# Reshaping a nanobody's grip on a Verrucomicrobiota ribonuclease

The surface covered by this nanobody lies toward the C-terminal end of a ribonuclease from Verrucomicrobiota. There, a helix displays a glutamine among hydrophobic side chains, and a nearby loop mixes charged and nonpolar residues.

Target sequence, possibly one domain of the protein: MSNPARIVLLADFDREYLGGRSFVLGIDEAGRGALAGPVCAGAVAVSAGLYSSVAALSSLRVLNDSKQLSREARESVYGELEKLKAAGLLDFEAAFAEVAEIEKLNILAATQIAMARAAGALNARLGLNLARAGAAATLFGESPLDISKAQVIIDGREMKKFPYAHMAAVKGDARSLAVAAASVVAKVSRDRLMEALAPKYPRFGFEKHKGYGTAAHLQSLMLFGPTPEHRKSFLKKLRPDEFSGIAEQGTLF

Starting nanobody: QVQLQESGGGLVQPGGSLRLSCAASGFTSDDYVLNWVRQAPGEGREWVSSITWETGATYYADSVKGRFTIARDNVKNTLYLLMDSLKSDDTAVYYCARLSADPGRPERFSISWGQGTQVTVSS

Residues are numbered sequentially along each chain, not by an antibody scheme. All structures, and all effects judged from their interfaces, are computed rather than measured.

## CDR1 and the target helix

The first step is D31→R. The binder's D31 rests against target T214 and A215 and hydrogen-bonds to the A215 backbone. Under this replacement, predicted binding is far worse, so D31 stays. The variant has no reliable placement on the target. Aspartate probably suits the start of a helix, where exposed backbone amides welcome a negative charge.

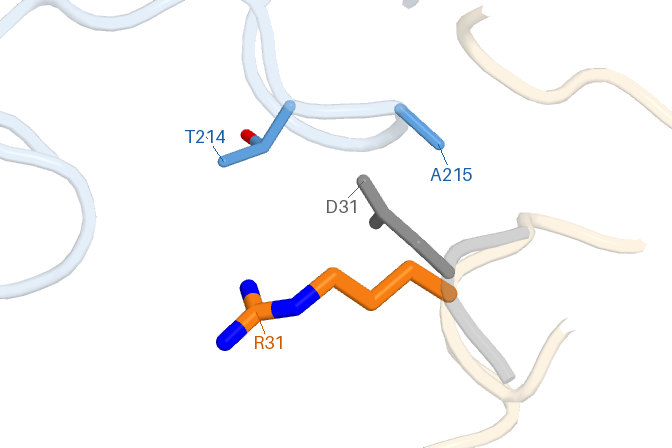
D31→R laid onto the earlier pose, with the old side chain gray, the new one orange, and target T214 and A215 blue. The close-ups each come from a single predicted structure, whose polar contacts are dashed; the text counts only contacts that most of the models share.

D31→Q offers the same two target residues a neutral amide. Relative to the best design so far, modelled binding deteriorates sharply, again without a dependable pose. Avoiding a positive charge is apparently not enough: the site seems to need aspartate's short reach, its charge, or both.

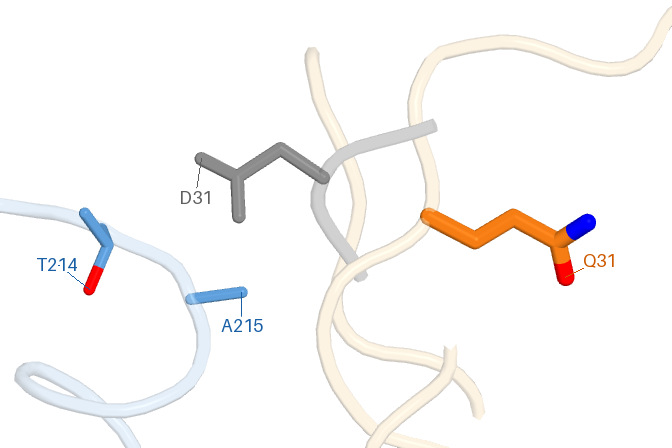
D31→Q laid onto the earlier pose, beside target T214 and A215.

N35→Q lengthens a binder side chain that hydrogen-bonds to target Q219. The variant is expected to associate far less readily than the best design so far. No convincing complex emerges, but since the amide is preserved, the extra length is the likely problem.

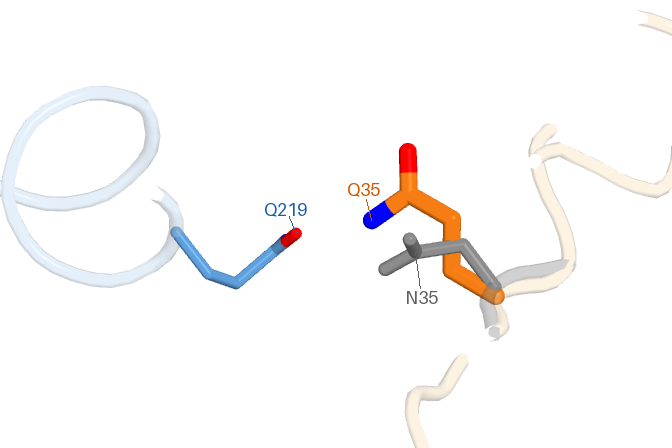
N35→Q superimposed on the earlier pose, near target Q219.

## CDR3 and the target loop

F109→P replaces a binder ring that lies against target L218, M222, R239 and P240. Predicted binding is essentially unaffected, and F109 is retained. The nanobody shifts: proline meets target F243, binder V33 reaches target A216, and binder I111 and W113 reach target I246. These contacts may compensate for the missing ring.

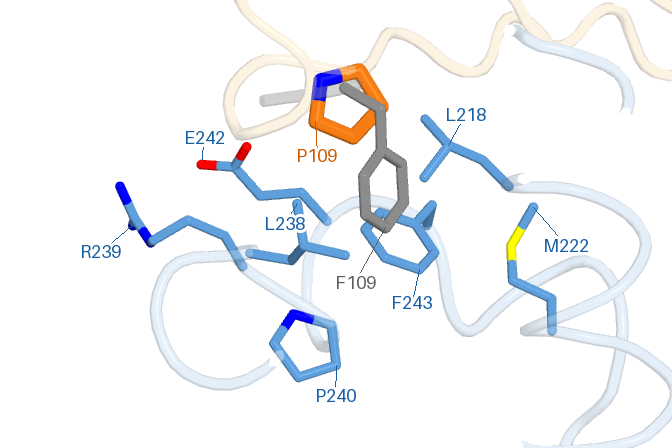
F109→P with target L218, M222, R239, P240 and F243.

P106→K alters a binder residue that only grazes target G213. Computed binding deteriorates greatly, leaving the starting design in front. The variant cannot be placed with confidence, and so slight an original contact does not explain the loss. Proline's rigidity may help shape CDR3.

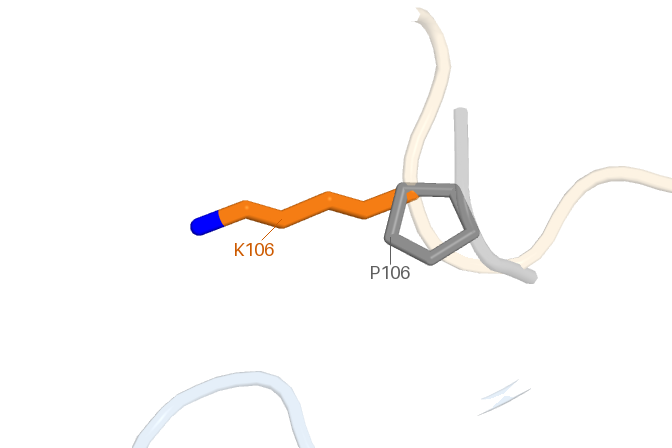
P106→K laid onto the earlier pose, with no target residue close enough to draw.

S112→R changes a binder serine that has no lasting contact with the target. The variant is predicted to associate more readily and becomes the best design so far. Arginine finds no steady partner either, but the pose shifts and binder W47 gains contact with target F253. The benefit appears indirect.

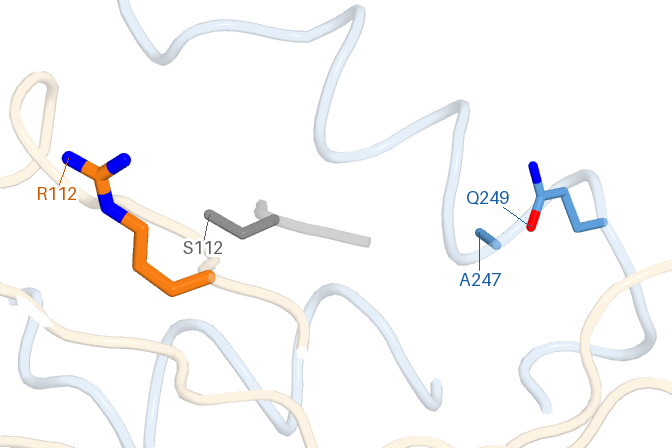
S112→R with target A247 and Q249.

With R112 carried forward, the next step is E107→F, at a binder glutamate that now leans on target L238. Under this replacement, predicted binding is better, and F107 is kept. Its ring nestles among target L35, F234, K237 and L238, while its backbone hydrogen-bonds to that of target R239. This largely hydrophobic patch plausibly suits a ring better than a carboxylate.

The pose also moves. Binder R105 forms a salt bridge with target D241, although binder D102 brings a like charge near that aspartate. Binder P103 and P106 lose their respective contacts with target T214 and L238.

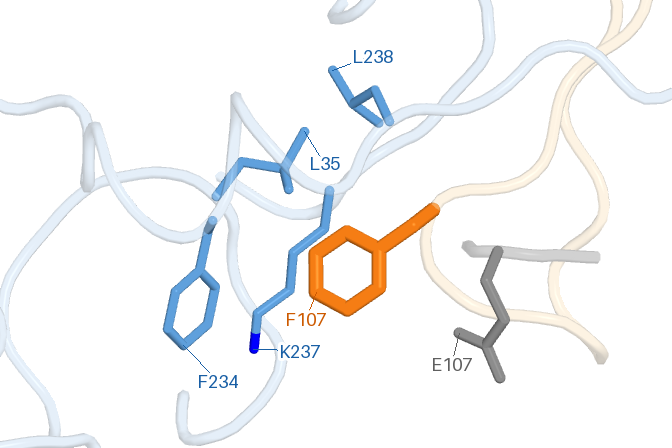
E107→F among target L35, F234, K237 and L238.

## The helix face around target Q219

L99→W enlarges a binder leucine seated against target L218, Q219 and M222. Relative to the best design so far, modelled binding deteriorates steeply, and L99 stays. No trustworthy pose results, perhaps because the broad indole cannot fit where leucine meets the helix.

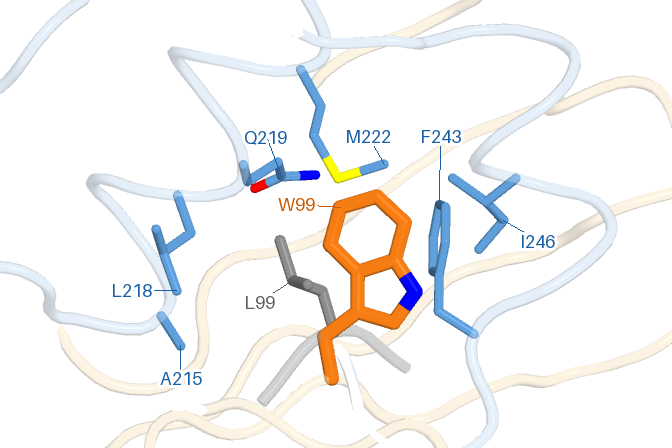
L99→W with target residues including L218, Q219 and M222.

In the binder's CDR2, S50→Y replaces a serine hydrogen-bonded to target Q219. This variant is expected to associate more readily, so Y50 joins F107 and R112. Tyrosine lies against target Q219 and L223. The broader packing seems to outweigh losing the hydrogen bond, along with contacts from binder T55 to target K208 and from binder Y95 to target I246.

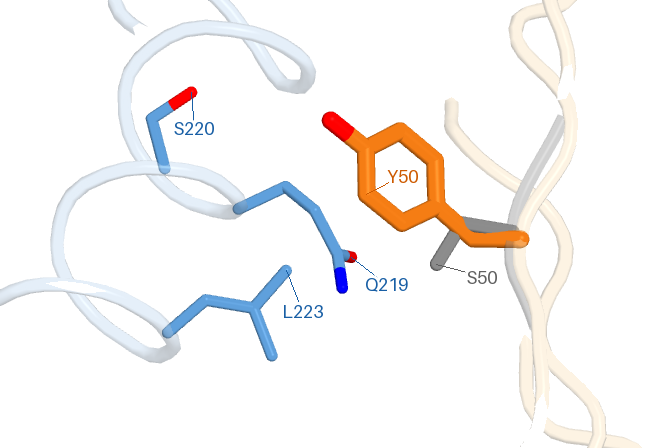
S50→Y beside target Q219, S220 and L223.

F109→V returns to the binder's ring at 109, which now touches target L218, M222, L238, R239 and P240, while its backbone hydrogen-bonds to those of target R239 and D241. Under this replacement, predicted binding is far worse, and F109 remains.

Valine keeps only target L218 from that set, adding packing and a backbone hydrogen bond with target E242. In the shifted pose, binder L99 slips from target L218 and Q219 toward A215. The ring probably ties helix and loop together. Proline's earlier tolerance came in a different design, where repositioning may have made up the loss.

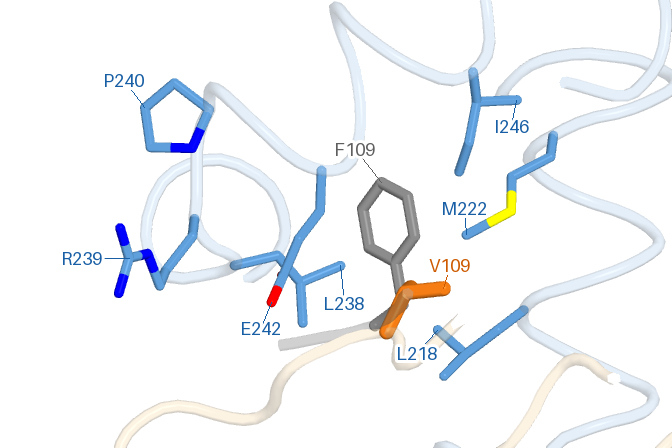
F109→V with target L218, M222, L238, R239, P240 and E242.

N35→L puts a nonpolar side chain where the binder's asparagine hydrogen-bonds to target Q219 and now also touches target L252. Computed binding deteriorates severely, and the replacement is dropped. With no credible pose to inspect, a reasonable guess is that leucine is too bulky and greasy beside the glutamine's amide.

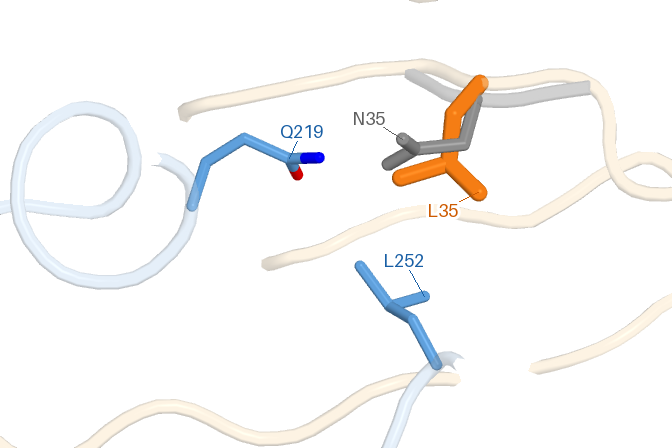
N35→L overlaid on the earlier pose, with target Q219 and L252.

N35→S tries a smaller polar group in place of the same asparagine. The variant is predicted to associate about as readily as the best design so far, which keeps N35. Serine only brushes target Q219, and binder I111 and W113 let go of target L252. Meanwhile, binder W47, Y59 and L99 gain target M222, F224 and A215, respectively. The hydrogen bond thus looks dispensable; across glutamine, leucine and serine, compactness seems to matter more.

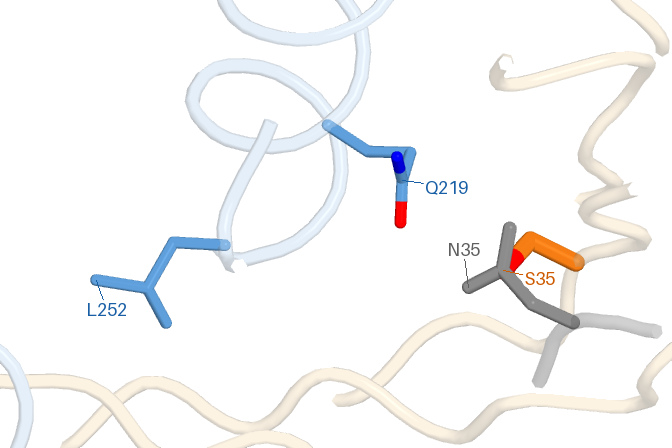
N35→S near target Q219 and L252.

## CDR3 along the helix and the target's tail

A101→Y adds a ring where the binder's alanine touches target T214 and A215. Modelled binding is about the same, so A101 stays. Tyrosine contacts target G213, T214 and L218, and binder W113 picks up target A247. There seems to be room here, but exchanging contacts brings no clear benefit.

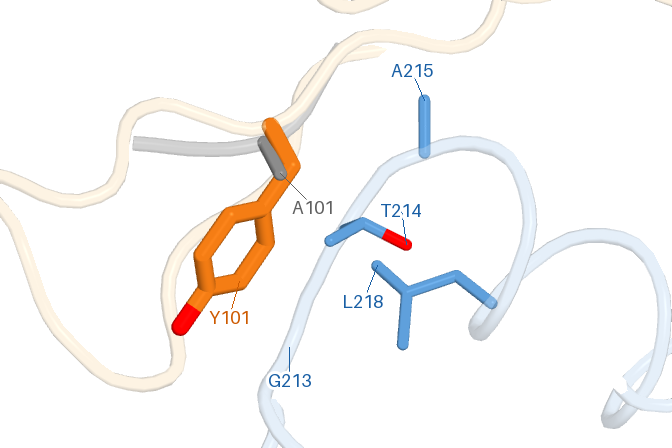
A101→Y beside target G213, T214, A215 and L218.

L99→Y revisits the binder leucine that meets target L218, Q219 and M222. Relative to the best design so far, predicted binding deteriorates drastically, and leucine is retained. Tyrosine merely skims target A215, Q219, M222 and F243. As the pose shifts, binder D31, N35 and A101 lose their packing against target A215, L252 and T214, respectively. Like tryptophan, tyrosine is probably too large for this seat.

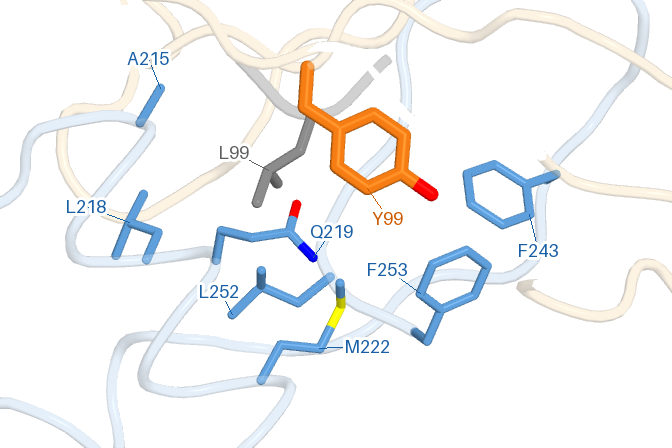
L99→Y with target residues including A215, L218, Q219, M222 and F243.

R112→T shortens a binder arginine that by now rests on target S244. The variant is expected to associate about as readily as the best design so far, and R112 stays. Threonine touches target I246 instead, while binder N35 loses target L252. A positive charge at 112 appears unnecessary in this design.

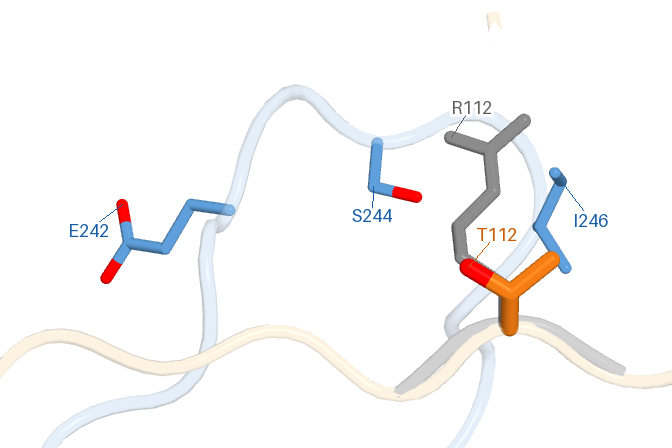
R112→T near target E242, S244 and I246.

## The interface as a whole

The best design overall carries S50→Y/E107→F/S112→R. Its interface is confidently modelled, and its predicted binding is far better than that of the start.

Final nanobody: QVQLQESGGGLVQPGGSLRLSCAASGFTSDDYVLNWVRQAPGEGREWVSYITWETGATYYADSVKGRFTIARDNVKNTLYLLMDSLKSDDTAVYYCARLSADPGRPFRFSIRWGQGTQVTVSS

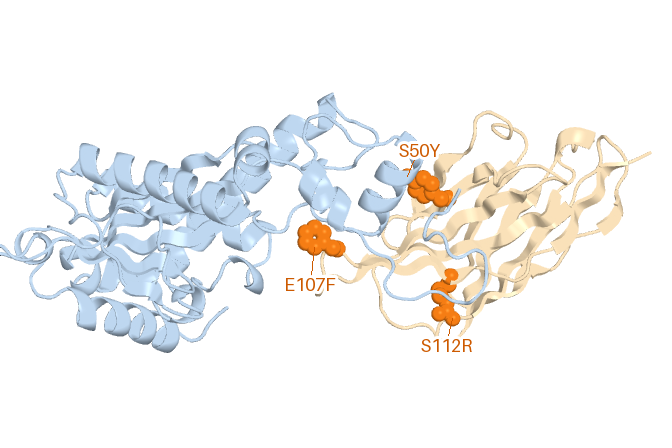
The final complex, with the target pale blue, the binder pale orange, and side chains that differ from the start as orange spheres.

Against this target, the predictions favor a binder that holds both the helix and the nearby loop. On the helix, they favor aspartate at binder position 31 for the exposed backbone, a compact polar residue at 35, leucine at 99, and tyrosine at 50 across target Q219 and L223. Toward the loop, they favor phenylalanines at binder positions 107 and 109, combining hydrophobic packing with backbone hydrogen bonds. Binder positions 101 and 112 are more permissive.

The binder replacements to avoid, by these predictions, are arginine or glutamine at 31, glutamine or leucine at 35, large aromatics at 99, lysine in place of P106, and valine at 109.